Mutating a minibinder against an opioid growth factor receptor-related protein

A tyrosine, with a lysine beside it and a valine and leucine a helical turn away, marks our site on the opioid growth factor receptor-related protein from Gammaproteobacteria. The structures here are models, so every effect on binding is a prediction too.

The target sequence: HFWLEHDHKYIQVLFPIDEGTKFNQHAPLVTQADREAFANSEELRIAHLKVLDLLLDFWGLQRDGCEISSLLELSPANHVWLKSHDHNQLRLTRAIRSLYLLGNEQIAANLCDFLVAAARETGMVSDKTVEYWRNALKG

The starting binder, 88 residues long: MKSDKEFEADEAIEISLKVIKETFDEEKYEKFKKLLKEYYEELSKSKGYKFSILEALEVLIEALVELGGSSEQQWSIAKKLVDELLDR

That tyrosine is the target's Tyr10. The binder meets the site mainly through its third and fourth helices, while its N-terminal loop reaches the target's Asp57 and Phe58. Each mutant is made from the template, the best binder so far, and compared with it.

Problem: What happens when we change valine 65, in the binder's third helix, to phenylalanine?

Solution: Predicted affinity rises. Valine only grazes the target's Val13, whereas the ring lies against Lys9, Val13, Asn24 and His26, probably covering surface the shorter side chain cannot reach. This mutant becomes the template.

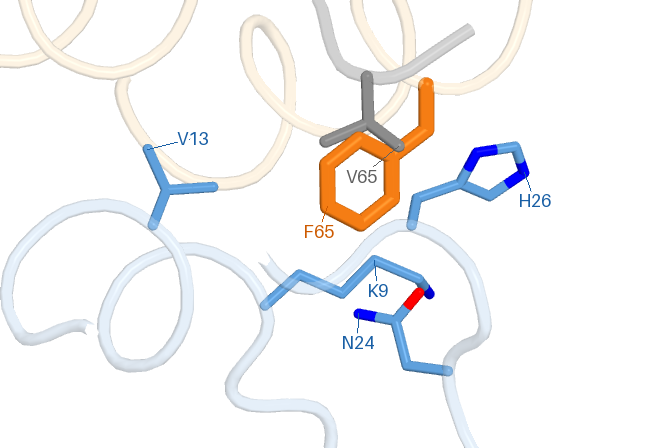
Valine 65 (old, gray) to phenylalanine (new, orange), with the target's Lys9, Val13, Asn24 and His26 in blue. Dashes in these pictures mark polar contacts in a single prediction; the text follows the consensus of the predictions, so the two can differ.

Problem: What about glutamate 62 to isoleucine, a turn earlier?

Solution: The modelled interaction gets weaker. Isoleucine keeps contact with the target's Trp3 and adds His6, but cannot form glutamate's salt bridge with Lys9. That pairing seems to outweigh the repulsion from the target's nearby Asp7.

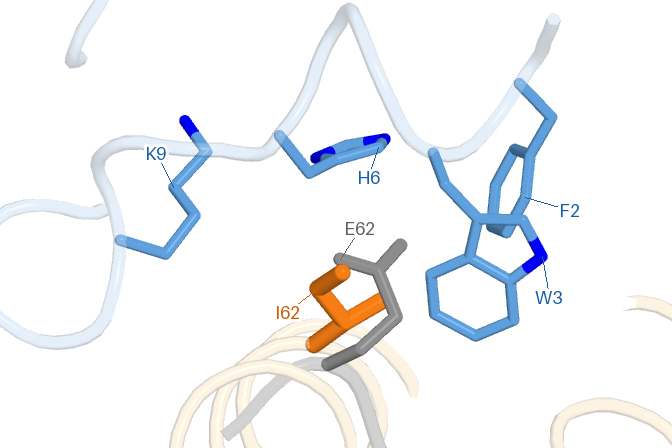
Glutamate 62 to isoleucine, with the target's Phe2, Trp3, His6 and Lys9.

Problem: How do serine 46 to asparagine, in helix two, and leucine 54 to arginine, in helix three, fare together?

Solution: The mutant scores below the template. Position 46 hardly engages the target either way. The binder's Leu54 nestles among the target's Tyr10, Leu54, Leu55 and Phe58, and arginine loses the target's Leu54. A charge in this oily patch is the likelier culprit.

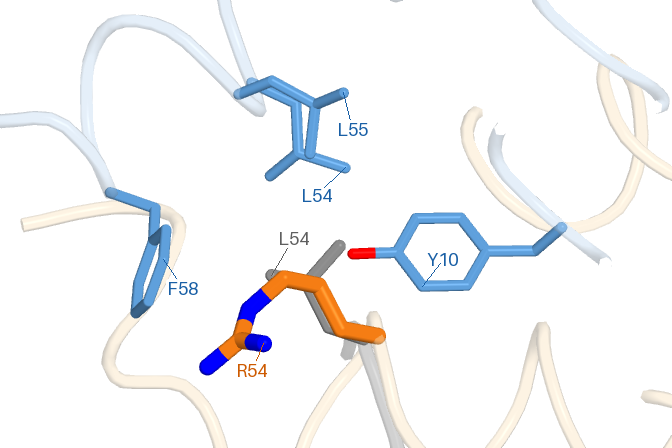
Leucine 54 to arginine, with the target's Tyr10, Leu54, Leu55 and Phe58.

Problem: What follows from serine 3 to asparagine, in the opening loop, with glutamate 58 to tryptophan, in helix three?

Solution: Predicted affinity falls sharply, and the binder sits differently. Glutamate hydrogen-bonds to the backbone of the target's Lys9 and Tyr10; tryptophan lands instead among Leu14, Phe38 and His48. Position 3 abandons the target's Asp57 and Phe58 for the backbone of His26. Either mutation could drive the move.

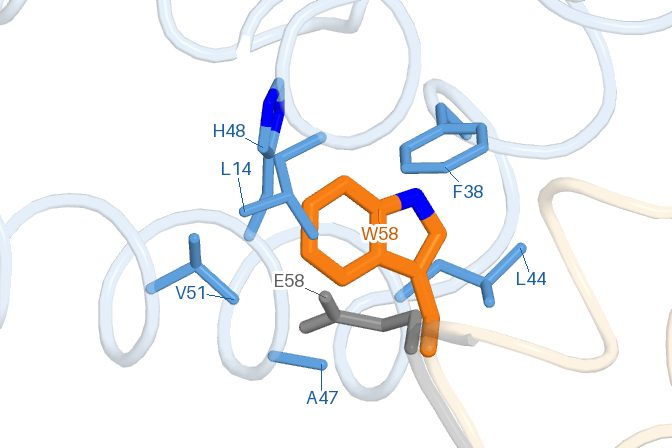
Glutamate 58 to tryptophan, the old binder overlaid on the new pose, with the target's Leu14, Phe38 and His48.

Problem: In helix four, what does tryptophan 75 to phenylalanine do?

Solution: It is computed to be unfavorable. The smaller ring keeps the target's Leu14 and His48 and picks up Ala47 and Val51, but lets go of Phe38. It may fill this hydrophobic pocket less well in the present template.

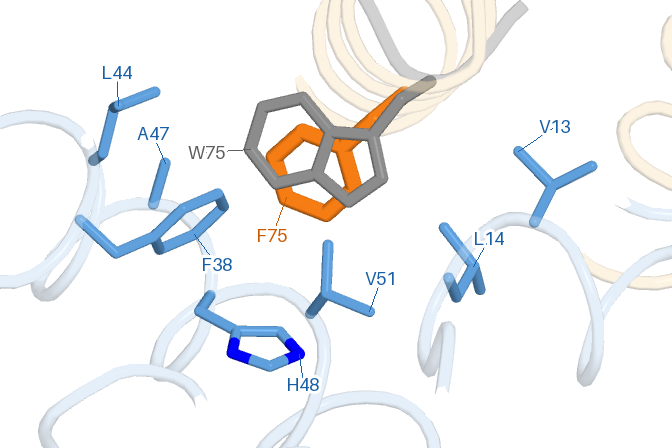
Tryptophan 75 to phenylalanine, with the target's Leu14, Phe38, Ala47, His48 and Val51.

Problem: Suppose we combine glutamate 42 to tyrosine, in helix two, with leucine 54 to lysine?

Solution: The pair is predicted to be severely damaging. Position 42 merely brushes the target's His1 before and after. Lysine loses the target's Leu54 and Leu55, again suggesting that this patch resists charge.

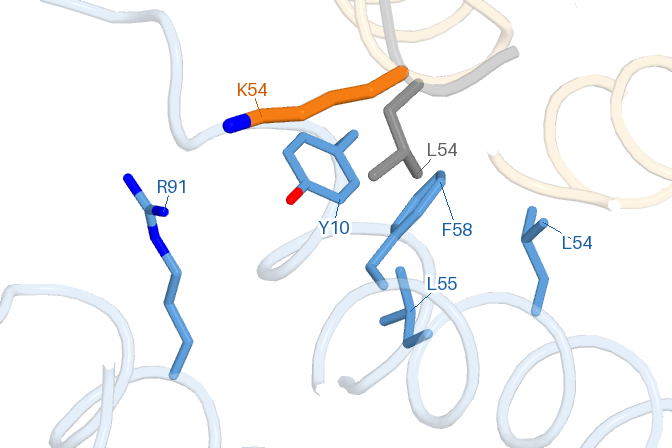
Leucine 54 to lysine, with the target's Tyr10, Leu54, Leu55 and Phe58.

Problem: What is the effect of glutamate 55 to aspartate, in helix three?

Solution: The modelled interaction gets much weaker. The charge stays, but the shorter side chain no longer reaches the target's Leu4. So small a loss hardly explains the drop; aspartate's poorer fit to helices may contribute.

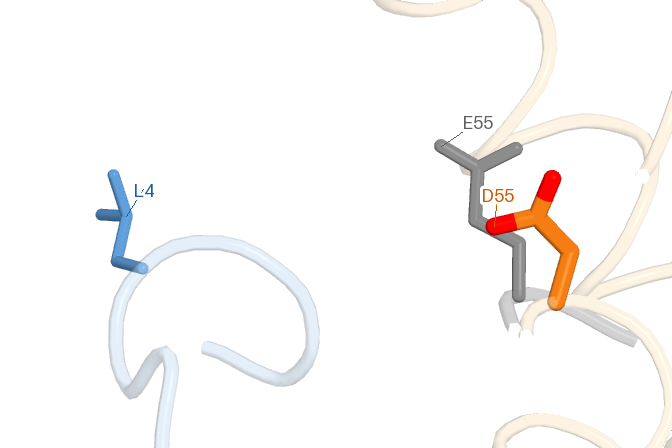
Glutamate 55 to aspartate, with the target's Leu4.

Problem: The binder's Glu58 lies near the target's Asp7. What comes of glutamate 58 to arginine?

Solution: The mutant scores far below the template, and the model cannot place it reliably. Arginine cannot accept hydrogen bonds from backbone amides as a carboxylate can, which may matter at the target's Lys9 and Tyr10.

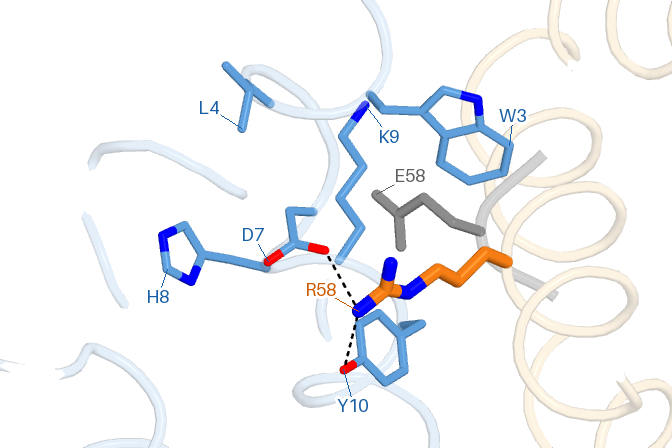
Glutamate 58 to arginine, with the target's Asp7, Lys9 and Tyr10.

Problem: And if methionine 1 to asparagine accompanies glutamate 58 to arginine?

Solution: Again predicted affinity falls steeply. The binder's first residue still touches the target's Asp57. Arginine forms a salt bridge with Asp7, but the backbone hydrogen bonds are gone, and the new pairing apparently cannot compensate.

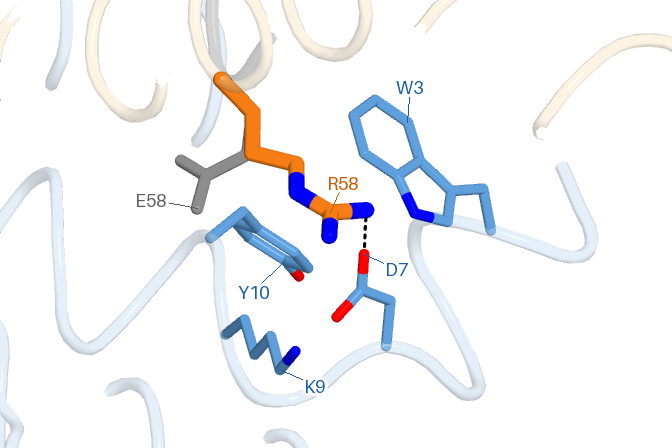
Glutamate 58 to arginine, the old binder overlaid on the new pose, with the target's Trp3, Asp7, Lys9 and Tyr10.

Problem: How does glutamate 58 to tyrosine fare with isoleucine 61 to methionine, a turn along?

Solution: The pair is predicted to be tolerated, though in a different pose. Both positions leave the target's Lys9 and Tyr10. Tyrosine hydrogen-bonds to the backbone of Leu14 and lies against Phe38 and His48, while methionine meets Leu14 and Val51. One interface seems traded for a comparable one, and we keep the template.

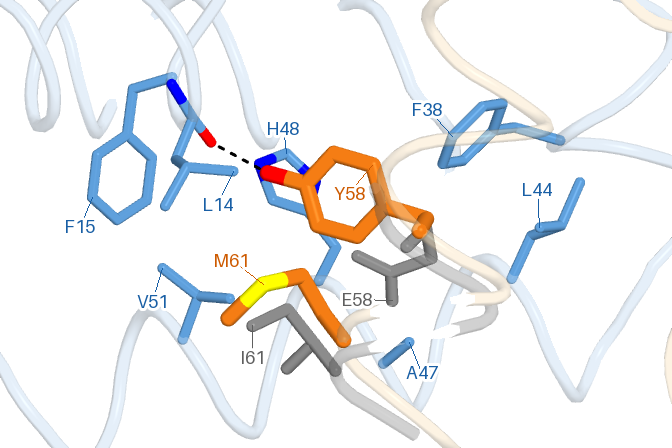
Glutamate 58 to tyrosine and isoleucine 61 to methionine, the old binder overlaid on the new pose, with the target's Leu14, Phe38, His48 and Val51.

Problem: What of glutamate 55 to methionine with isoleucine 61 to leucine?

Solution: This is computed to be highly unfavorable. The original side chains touch the target's Leu4 and its Lys9, Tyr10 and Val13, respectively. The mutant has no dependable placement, so contacts cannot tell us which mutation is responsible.

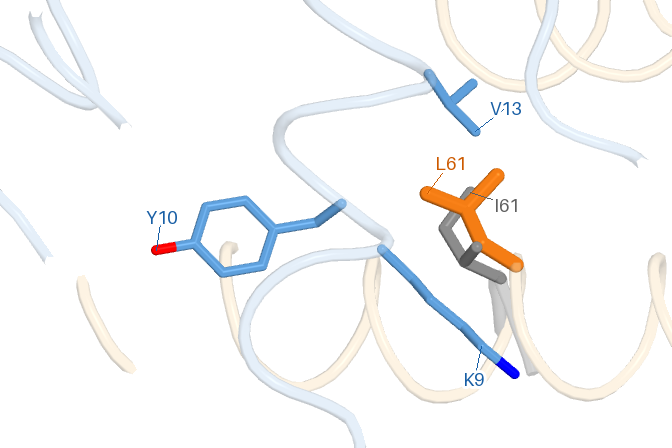
Isoleucine 61 to leucine, with the target's Lys9, Tyr10 and Val13.

Problem: What does leucine 54 to glutamate do alone?

Solution: Predicted affinity plunges, and the model finds no convincing pose. Burying a carboxylate among the target's leucines and aromatic rings is probably costly. Mutants with either sign of charge here have now scored lower.

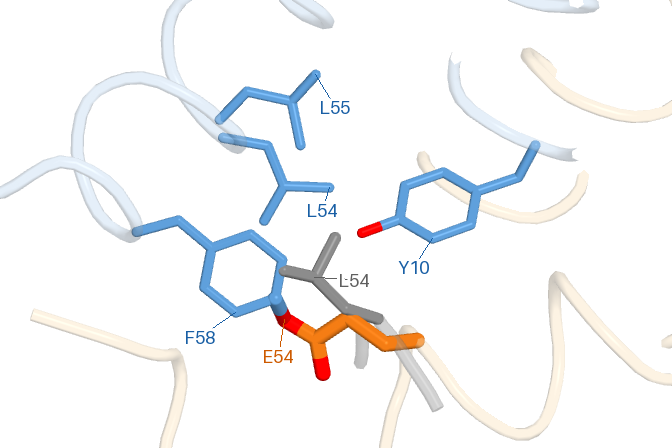
Leucine 54 to glutamate, with the target's Tyr10, Leu54, Leu55 and Phe58.

Problem: Within helix three, what follows from leucine 57 to methionine with phenylalanine 65 to arginine?

Solution: The modelled interaction becomes far weaker. Methionine keeps the target's Leu14 but loses Tyr10. Arginine gives up Val13, Asn24 and His26 and brings its positive charge close to Lys9. Both mutations plausibly cost something.

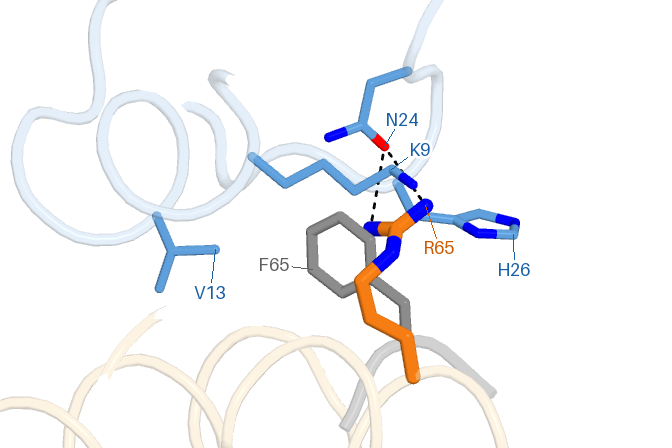
Phenylalanine 65 to arginine, with the target's Lys9, Val13, Asn24 and His26.

Problem: How about glutamate 55 to proline?

Solution: It is predicted to be very damaging. The binder shifts, and position 55 touches the target's Trp3 instead of Leu4. Proline lacks a backbone amide hydrogen and may distort the helix.

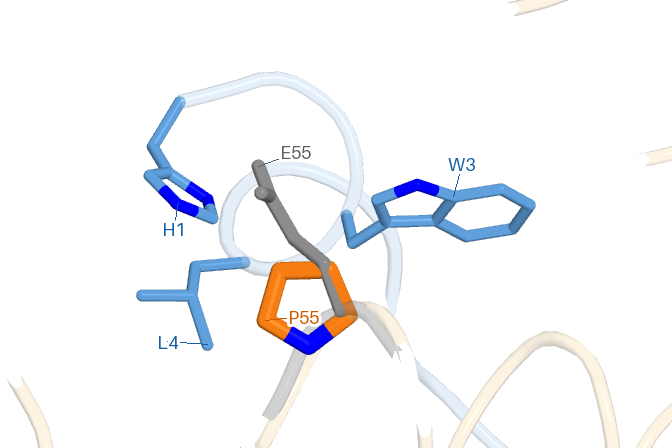
Glutamate 55 to proline, with the target's His1, Trp3 and Leu4.

Problem: What happens with isoleucine 61 to serine plus serine 71 to valine, in helix four?

Solution: The mutant scores above the template and replaces it. Position 61 retains the target's Lys9, Tyr10 and Val13 despite shrinking. Position 71, formerly touching only Pro28, now also meets Pro16, Leu29 and Asp34. Valine's wider nonpolar contact is a plausible cause, though neither mutation is tested alone.

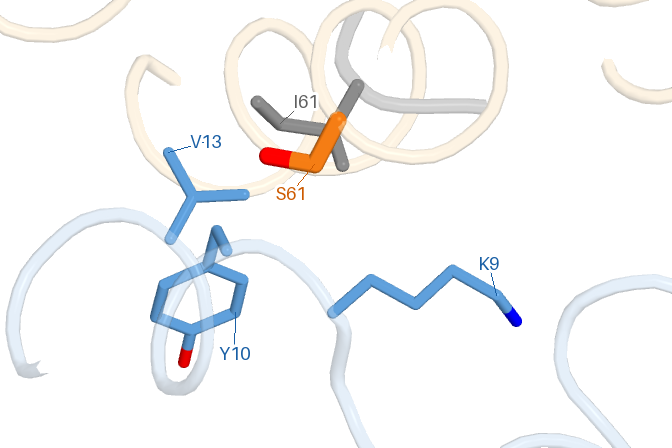
Isoleucine 61 to serine, with the target's Lys9, Tyr10 and Val13.

Problem: On this template, what do serine 3 to histidine and tryptophan 75 to phenylalanine do?

Solution: Together they are predicted to be advantageous, and both are carried forward. Histidine preserves serine's hydrogen bonds to the target's Asp57 and its contact with Phe58. Phenylalanine loses a hydrogen bond to the backbone of Leu14 but adds Val51, and this time holds Phe38. Since it scored lower alone, the histidine or the altered template may make the difference.

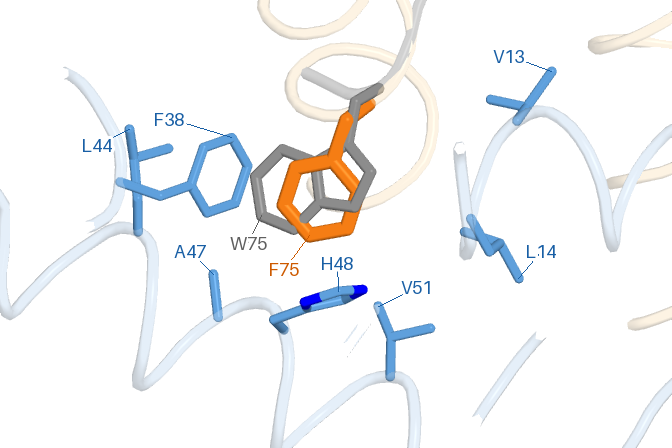
Tryptophan 75 to phenylalanine, with the target's Leu14, Phe38, Ala47, His48 and Val51.

Problem: In the opening loop, what does lysine 2 to tyrosine change?

Solution: Predicted affinity holds about level, so the template stays. Position 2 loses its backbone hydrogen bond to the target's Asp57, but the binder's Met1 gains one, suggesting an adaptable loop.

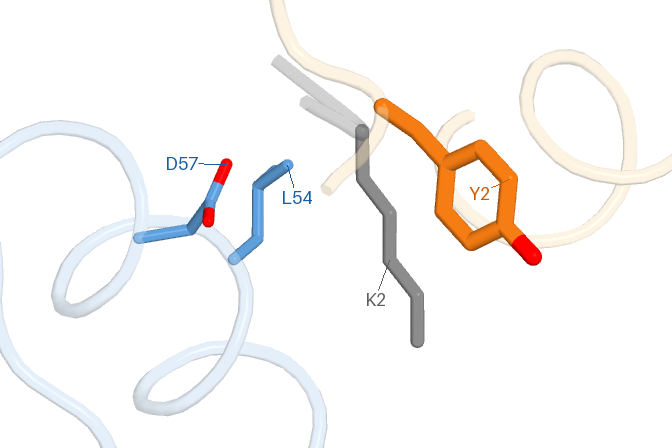
Lysine 2 to tyrosine, with the target's Leu54 and Asp57.

Problem: What is the effect of glutamine 74 to alanine, in helix four?

Solution: The modelled interaction weakens. Glutamine rests against the target's Pro28, while alanine makes no lasting contact. The binder shifts and its His3 and Leu54 both leave the target's Phe58, so glutamine may help steady the pose.

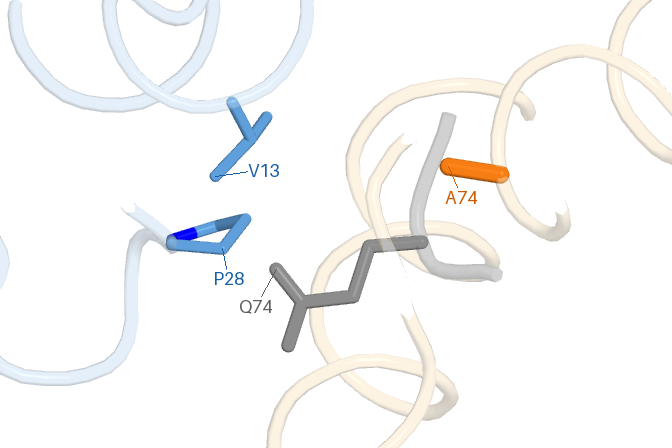
Glutamine 74 to alanine, with the target's Val13 and Pro28.

The best binder carries His3, Ser61, Phe65, Val71 and Phe75. It scores far above the start, with a confidently modelled interface.

Its sequence: MKHDKEFEADEAIEISLKVIKETFDEEKYEKFKKLLKEYYEELSKSKGYKFSILEALEVLSEALFELGGSVEQQFSIAKKLVDELLDR

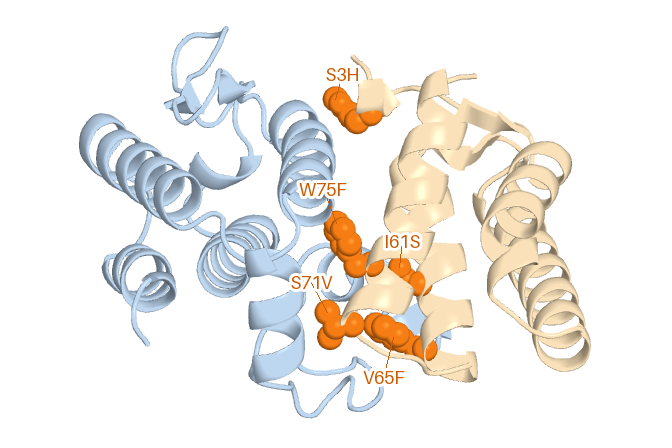
The final complex, target pale blue and binder pale orange, with side chains that differ from the start as orange spheres.

The predictions favor a binder with nonpolar anchors: leucine at 54 against the target's Tyr10, Leu55 and Phe58, phenylalanine at 65 over Lys9 and Val13, and an aromatic ring at 75 between Leu14 and Phe38. Valine at 71, by the target's Pro28, is favored alongside serine at 61.

Among the binder's polar residues, they favor glutamate at 58 for the backbone of the target's Lys9 and Tyr10, glutamate at 62 for the Lys9 salt bridge, glutamine at 74, and a residue at 3 that hydrogen-bonds to Asp57. In these models, the things to avoid are charge at 54, aspartate or proline at 55, and arginine at 58 and probably 65.